# Nanobody substitutions against the Act acyl carrier protein

Target, the Act minimal polyketide synthase acyl carrier protein from Streptomyces: MAEFGQAELEEIMRQSMGEDEPVDLSAQDTRTFEELGYDSLAVLEVVNRIARTYEVQLPEEELAEVKTPIGLLAFVKERLRAAA

Starting nanobody: QVQLVESGGGLVQAGGSLRLSCAVSGRIPSGYLPGWFRQAPGKEREFVATISWRSGRTLYADSVKGRFTISRDTAKNMVFLQMNSLKIEDTALYYCAVLVLLAVGDETYDYTVDYWGQGTQVTVSS

This is the structural model for those sequences.
């Protein structure tokens, strides 16, 4: 089964924007999706692709505080760990 | 400040087509999307379609998917809604809007709308 980590998130983000450029996040990256040029449709597509690909539930109330890709990475990894 | 002016509404027979236009004055705020909503008589406004200003990616309500096409022209600051195979149920006041999508995390979504146009009437007759 596919593992979810930073590389996988970066690829999903790249595909959501339709760009050929790699997304290169630092481990402590504080930039928000908005600061990286992701509008709310792009963010929705990232979240939905993760939910479908990894069969994980990502409730809106918990997502409401997640503004950064690094924050989303941590949130999803914890959800997957808890489900194992 | 963002101002939205719709045009292109009218009377059309069922099965026909119309193209709506929305002229956008000002800059759409970062993270926001232009889109279309509609309000049929006696009903609440409902989402129709939205488009990413930067990427051109789209999202449609199930009721119009495959029949309506949203597009934009960034150089002219315009948004369009091509409506094909129109049904009597499509009769409504159509609004251009600027909105934010809210991820729900189960492949569904919600939204908030910050700016509305005045609306343009579309009437579909049998």
């Amino acid at each position: 089964m596919a593992e979810f980590g930073q590389a996988e998130l970066e690829e999903i983000m790249r595909q959501s924007m339709g760009e050929d450029e790699p997304v290169d996040l630092s481990a402590q990256d504080t930039r928000t999706f908005e600061e990286l040029g992701y509008d709310s449709l792009a963010v929705l597509e990232v979240v939905n692709r993760i939910a479908r690909t990894y069969e994980v539930q990502l409730p809106e109330e918990e997502l409401a505080e997640v503004k950064t890709p690094i924050g989303l990475l941590a949130f999803v990894k914890e959800r997957l760990r808890a489900a194992a | 400040q963002v101002q939205l002016v719709e045009s292109g509404g009218g009377l059309v027979q069922a099965g026909g087509s119309l193209r709506l236009s929305c002229a956008v004055s000002g800059r759409i705020p970062s993270g926001y999307l232009p889109g279309w909503f509609r309000q049929a008589p006696g009903k609440e406004r409902e989402f129709v379609a939205t488009i990413s200003w930067r990427s051109g990616r789209t999202l449609y309500a199930d009721s119009v998917k495959g029949r309506f096409t949203i597009s934009r022209d960034t150089a002219k600051n315009m948004v369009f809604l091509q409506m094909n195979s129109l049904k009597i149920e499509d009769t409504a006041l159509y609004y251009c809007a600027v909105l934010v999508l809210l991820a729900v995390g189960d492949e569904t979504y919600d939204y908030t709308v910050d700016y509305w146009g005045q609306g343009t009437q579309v009437t579909v007759s049998s």

The site centred on the target's helical stretch from Ser40 to Arg52, where hydrophobic Leu41, Val43, Leu44 and Val47 lay among polar and charged residues. Ser16 to Glu19, Glu34 to Asp39, and Leu58 to Leu63 flanked it.

All structures and effects on binding described here were computed, and none was measured. Each candidate was built from and compared with the working design, the best one up to that point. Numbering is sequential along each chain and follows no antibody scheme.

## Tyrosine in place of Gly31

The binder's Gly31, in CDR1, hydrogen-bonded to the target's Ser40 through its backbone. With tyrosine there, predicted binding was stronger, and this candidate became the working design.

Tyr31 kept that bonding and packed against the target's Glu34, Asp39, Ser40 and Val43. The ring probably covered surface that glycine, having no side chain, left bare.

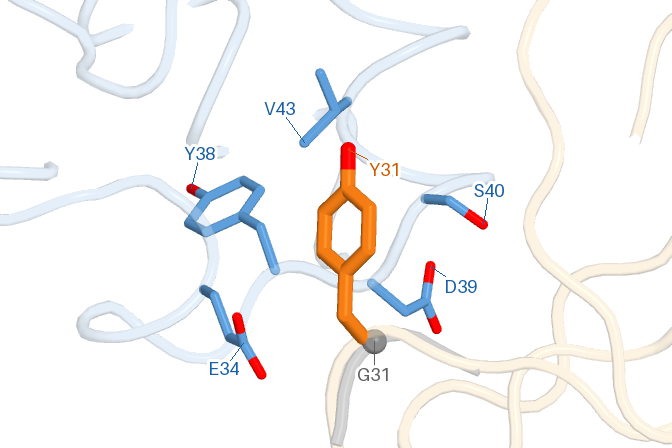
Tyrosine (orange) in place of Gly31 (gray), with the target's Glu34, Tyr38, Asp39, Ser40 and Val43 in blue. Each close-up shows one of several predicted models, with close polar atoms joined by dashes; the text goes by what most predictions agree on, which may be fewer bonds.

## Glycine in place of Tyr31, serine in place of Leu102

The binder's Tyr31 lay across the target's Glu34, Asp39, Ser40 and Val43, while Leu102 in CDR3 only grazed the target's Leu44 and Glu60. This candidate was predicted to bind far worse and was dropped.

No reliable binding arrangement emerged, so new contacts could not be assigned. The starting design had docked with Gly31, suggesting that Ser102 added to the damage, though it was never tried alone.

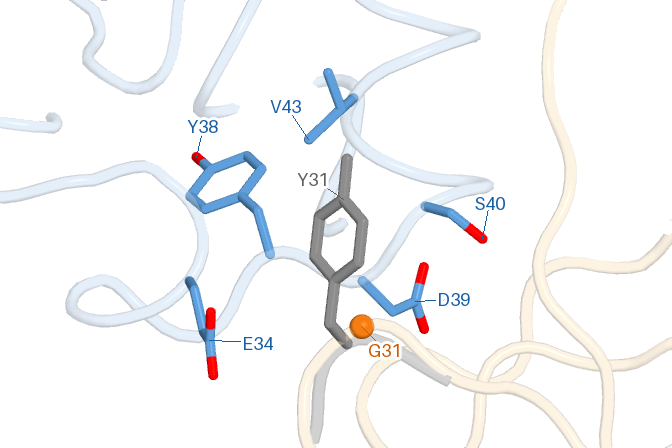
Glycine in place of Tyr31, near the target's Glu34, Asp39, Ser40 and Val43.

## Glutamate in place of Asp110

The binder's Asp110, in CDR3, sat near the similarly charged Glu60 of the target. Lengthening it left predicted binding essentially unchanged, and aspartate stayed.

Glu110 remained close to Glu60, so any repulsion presumably persisted.

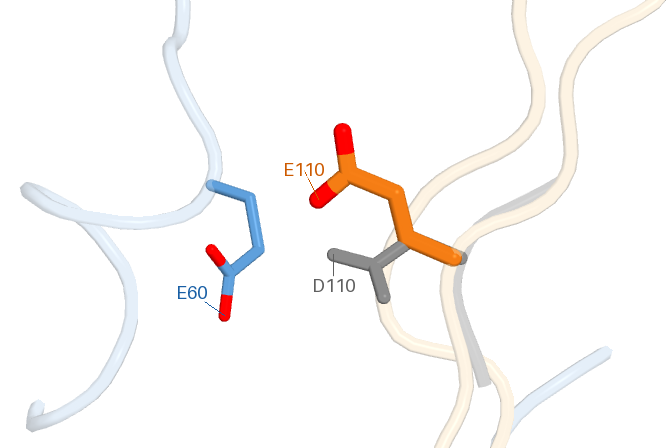
Glutamate in place of Asp110, near the target's Glu60.

## Asparagine in place of Arg57, phenylalanine in place of Leu101

In CDR2, the binder's Arg57 hydrogen-bonded to the target backbone at Gln15 and Ser16 and formed a salt bridge with Glu45, but also approached the target's positive Arg49. In CDR3, Leu101 rested on the target's Leu41 and Leu44, with its backbone bonded to Ser40. The modelled interaction got stronger, and both substitutions entered the working design.

Asn57 retained just the bond to Ser16, shedding both the salt bridge and the like-charge neighbour. Phe101 kept its backbone bond and packed on Ser40 and both leucines, and the binder's Leu59 reached the target's Leu41. Better hydrophobic coverage or reduced repulsion could have helped; this candidate could not separate them.

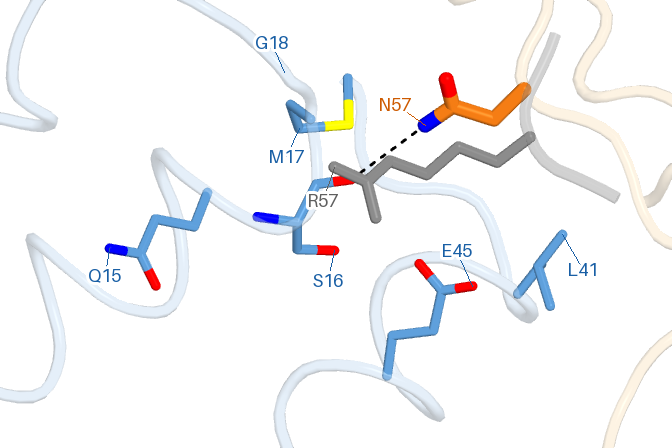
Asparagine in place of Arg57, near the target's Gln15, Ser16 and Glu45.

## Phenylalanine in place of Tyr31, valine in place of Glu107

The binder's Tyr31 covered the patch around the target's Asp39. Glu107, in CDR3, formed a salt bridge with the target's Arg52, packed on Asn48 and bonded to it through its own backbone. Together the substitutions were expected to reduce affinity, and neither was kept.

Phe31 preserved the tyrosine's contacts and added the target's Tyr38, whereas Val107 made no lasting contact. Losing the charge pair seemed the likelier cause, although neither substitution was isolated.

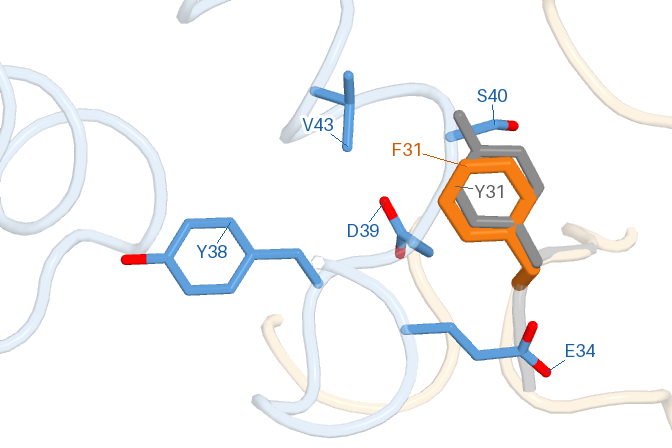
Phenylalanine in place of Tyr31, near the target's Glu34, Tyr38, Asp39, Ser40 and Val43.

## Proline in place of Asp106

Asp106, in the binder's CDR3, merely brushed the target's Asn48. Predicted binding was weaker with proline, so aspartate was retained.

Pro106 lightly touched the target's Asn48 and Ala51, but the binder's neighbouring Glu107 lost its hold on Asn48 and Arg52. Proline restricts the backbone and may have bent the loop out of position.

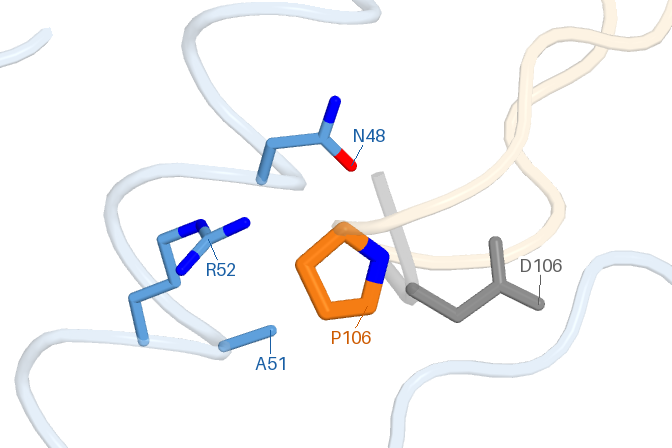
Proline in place of Asp106, near the target's Asn48, Ala51 and Arg52.

## Alanine in place of Val104

The binder's Val104, in CDR3, packed against the target's Glu60. The alanine candidate was predicted to bind better and took over as the working design.

Ala104 packed on the same residue, so the contacts did not explain the gain. A small, unbranched side chain may have let the loop settle more easily.

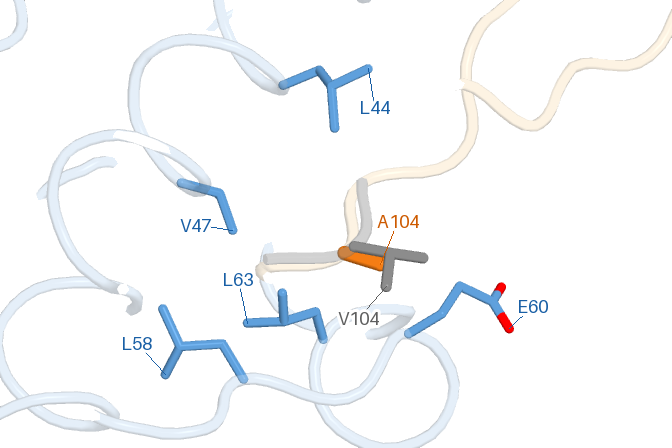
Alanine in place of Val104, near the target's Val47, Leu58, Glu60 and Leu63.

## Glycine in place of Ala103

In CDR3, the binder's Ala103 made glancing contact with the target's Val43, Leu44, Val47, Glu60 and Leu63. Without its methyl group the modelled interaction got weaker, and the substitution was discarded.

Gly103 skimmed only Leu44 and Glu60. The binder's Ala104 left Glu60, and the backbone bonds from its Gly105 and Glu107 to the target's Leu58 and Asn48 disappeared. Added flexibility plausibly loosened this whole stretch.

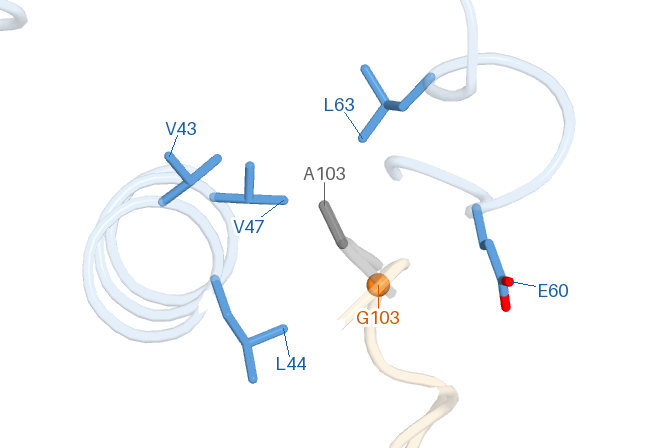
Glycine in place of Ala103, near the target's Val43, Leu44, Val47, Glu60 and Leu63.

## Tyrosine in place of Gly105

The binder's Gly105, in CDR3, formed a backbone-to-backbone hydrogen bond with the target's Leu58. Tyrosine was expected to reduce affinity and was not adopted.

Tyr105 packed on the target's Ala51 but lost the Leu58 bond, and the binder's Glu107 parted from the target's Asn48 and Arg52. Accommodating a side chain apparently displaced the loop.

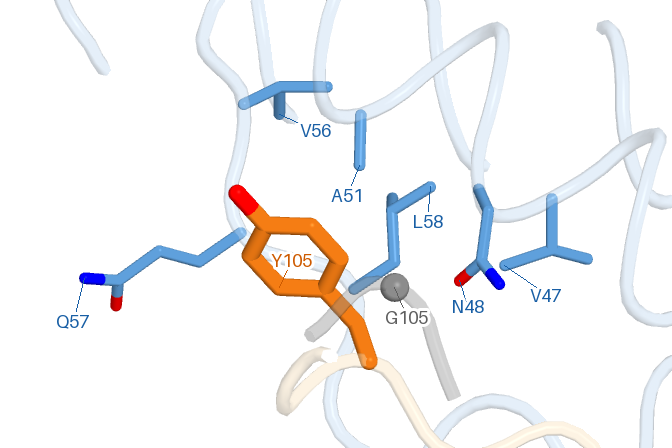
Tyrosine in place of Gly105, near the target's Asn48, Ala51 and Leu58.

## Glutamate in place of Gly105

This candidate put a flexible, charged residue where the binder's glycine bonded to the target's Leu58. It was predicted to bind worse, and Gly105 remained.

Glu105 kept the backbone bond and packed on the target's Ala51, Gln57 and Leu58, yet the binder's Glu107 still lost Asn48. The new packing seemingly failed to compensate for disturbing that nearby anchor.

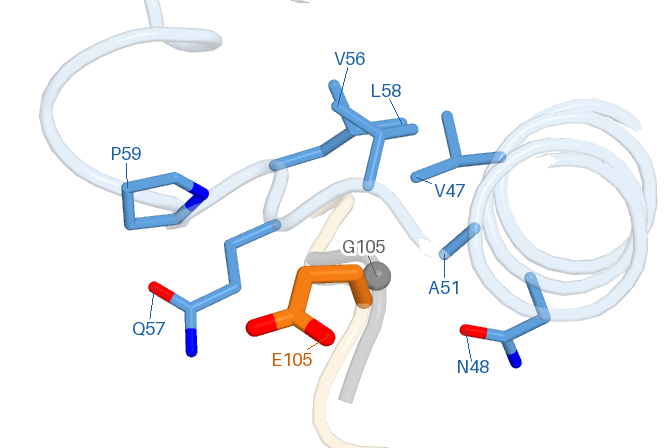
Glutamate in place of Gly105, near the target's Asn48, Ala51, Gln57 and Leu58.

## Threonine in place of Ala104

The binder's Ala104 rested against the target's Glu60. With threonine, the modelled interaction got weaker, so alanine stayed.

Thr104 made only faint contacts, including with Glu60, and the binder's Gly105 lost its bond to the target's Leu58. Threonine, like valine, branches next to the backbone, which suggested that this position had little room for that shape.

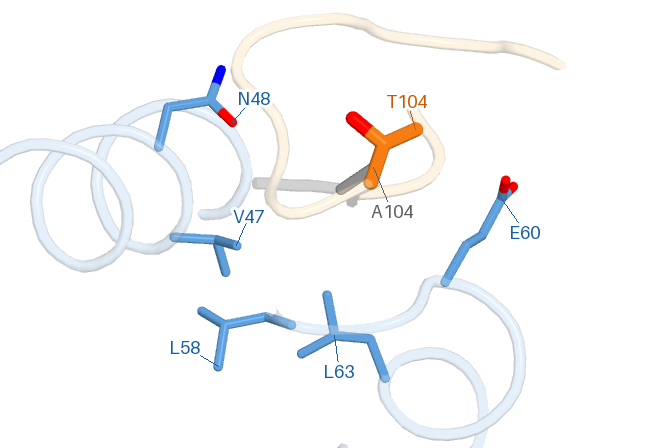
Threonine in place of Ala104, near the target's Asn48, Leu58, Glu60 and Leu63.

## Leucine in place of Phe101

The binder's Phe101 covered the target's Ser40, Leu41 and Leu44. Restoring the original leucine weakened predicted binding, and phenylalanine was kept.

Leu101 held Ser40 and Leu41 but no longer packed on Leu44. The binder's Tyr109 also left Leu41, and Gly105 lost its backbone bond. This reversal supported a benefit from the ring itself, probably through spanning both target leucines, while leaving the contribution of the binder's Asn57 unknown.

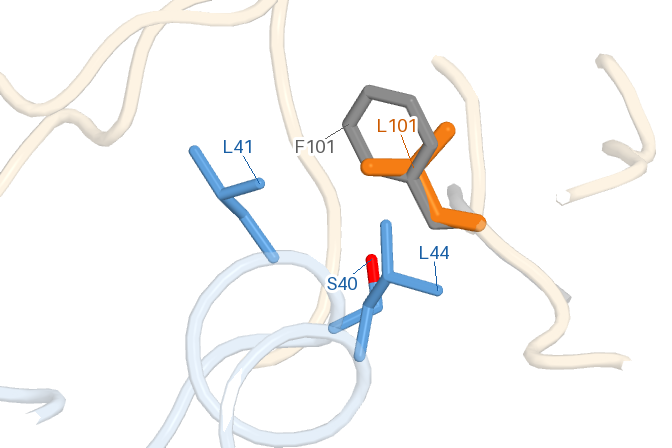
Leucine in place of Phe101, near the target's Ser40, Leu41 and Leu44.

## Lysine in place of Ser55

Ser55, in the binder's CDR2, was just within reach of the target's Met17 and Glu19. Lysine made no appreciable difference to expected affinity and was not carried forward.

Lys55 packed on Met17 and hydrogen-bonded to its backbone. At this edge of the site, the cost of ordering a flexible side chain may have offset the new contacts.

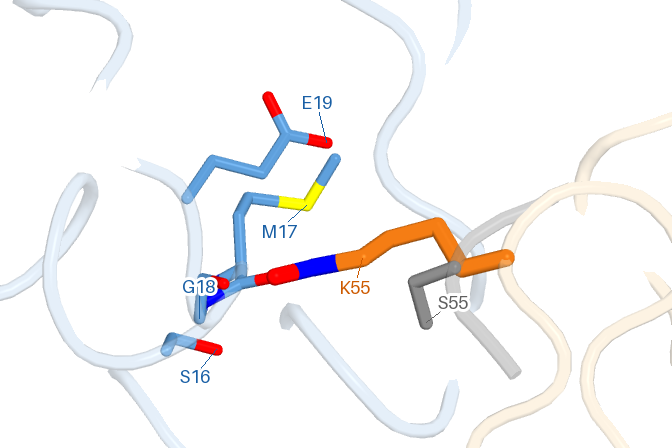
Lysine in place of Ser55, near the target's Ser16, Met17 and Glu19.

## Methionine in place of Tyr109

The binder's Tyr109, in CDR3, packed on the target's Leu41 and Leu44 and hydrogen-bonded to Glu45. The methionine candidate was predicted to bind worse and was set aside.

Met109 found no stable partner. Tyrosine probably suited this spot because it offered a ring to the leucines and a hydroxyl to the acid.

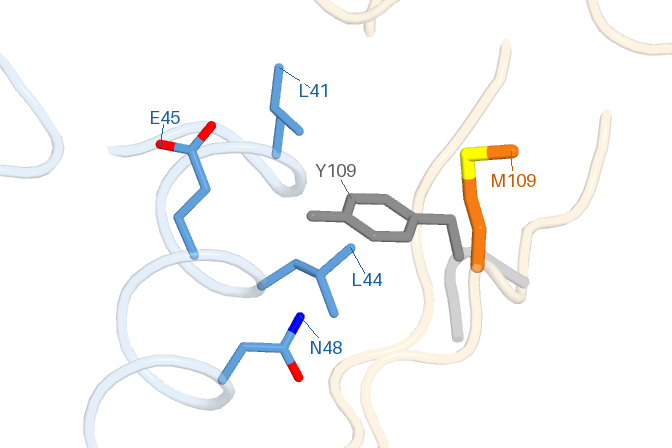
Methionine in place of Tyr109, near the target's Leu41, Leu44 and Glu45.

## Phenylalanine in place of Gly105

The binder's Gly105 met the target through the backbone of Leu58. Predicted binding was weaker with phenylalanine, leaving the working design as it was.

Phe105 preserved that bond and packed on the target's Ala51, but the binder's Glu107 lost both Asn48 and Arg52. Every side chain tried here had cost the Asn48 contacts, pointing to a need for glycine's compactness or backbone freedom.

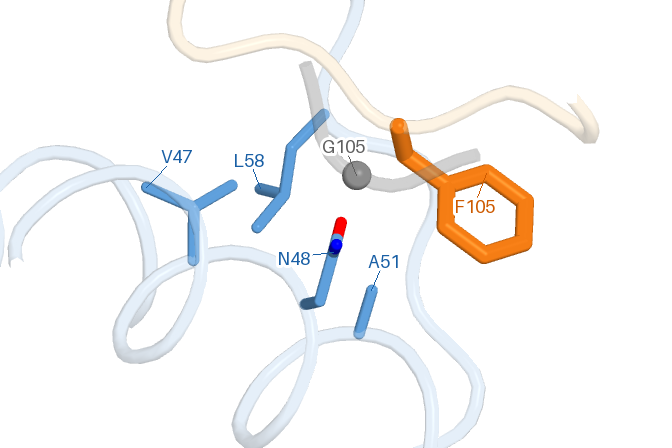
Phenylalanine in place of Gly105, near the target's Asn48, Ala51 and Leu58.

## Leucine in place of Gly105, phenylalanine in place of Tyr109

The binder's Gly105 bonded to the target's Leu58, and Tyr109 engaged the target's Leu41, Leu44 and Glu45. The modelled interaction got much weaker, and both substitutions were rejected.

Leu105 packed on the target's Asn48 and Ala51 without bonding to Leu58, and the binder's Glu107 again lost Asn48. Phe109, lacking a hydroxyl, kept only Leu44. Disrupting both parts of CDR3 may explain the large drop, but their shares were unresolved.

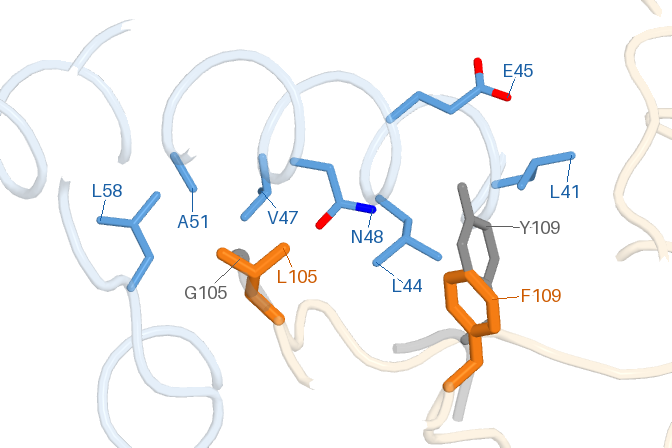
Leucine in place of Gly105 and phenylalanine in place of Tyr109, near the target's Leu44, Glu45, Asn48, Ala51 and Leu58.

## Tryptophan in place of Tyr31, valine in place of Tyr109

The binder's Tyr31 packed on the target's Glu34, Asp39, Ser40 and Val43, while Tyr109 lay against the target's Leu41, Leu44 and Glu45. This pair was expected to reduce affinity and was not retained.

Trp31 kept the earlier contacts and also reached the target's Tyr38, but Val109 touched only Leu44. The loss at position 109 was the more plausible cause, although tryptophan was never assessed alone.

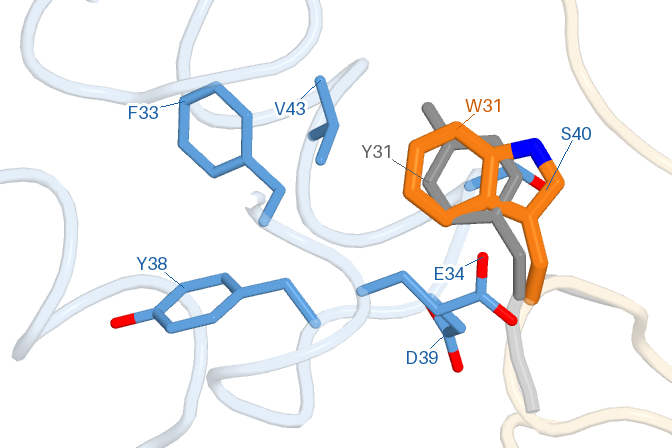
Tryptophan in place of Tyr31, near the target's Glu34, Tyr38, Asp39, Ser40 and Val43.

## The final design and what the target favored

The best design carried Tyr31, Asn57, Phe101 and Ala104. It was predicted to bind far better than the starting nanobody, with moderate confidence in the modelled interface.

Final sequence: QVQLVESGGGLVQAGGSLRLSCAVSGRIPSYYLPGWFRQAPGKEREFVATISWRSGNTLYADSVKGRFTISRDTAKNMVFLQMNSLKIEDTALYYCAVLVFLAAGDETYDYTVDYWGQGTQVTVSS

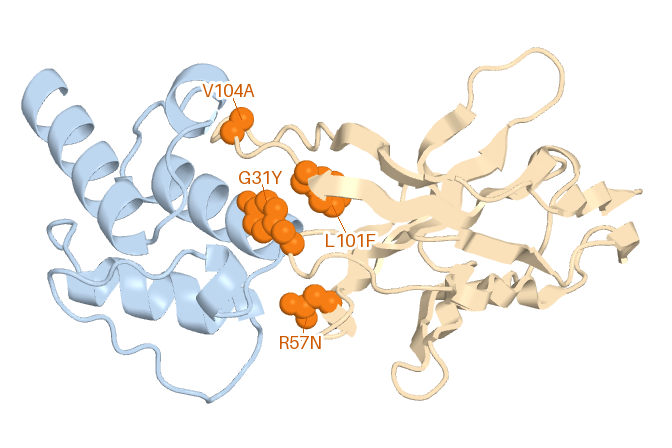
The final complex, with the target pale blue, the binder pale orange and the substituted side chains as orange spheres.

The predictions favored aromatic binder residues around the target's Ser40, Leu41 and Leu44: tyrosine at 31 and phenylalanine at 101, each backbone-bonded to Ser40, and tyrosine at 109, which also reached Glu45. The binder's Ser52 and Asn57 supplied polar contacts to the target's Asp39 and Ser16.

Within CDR3, they favored alanine at 103 and 104, glycine at 105 against the target's Leu58, and glutamate at 107 against the target's Asn48 and Arg52. They argued against glycine at 103, branching at 104, any tested side chain at 105, proline at 106 and replacing Tyr109, even where a substitution added contacts of its own.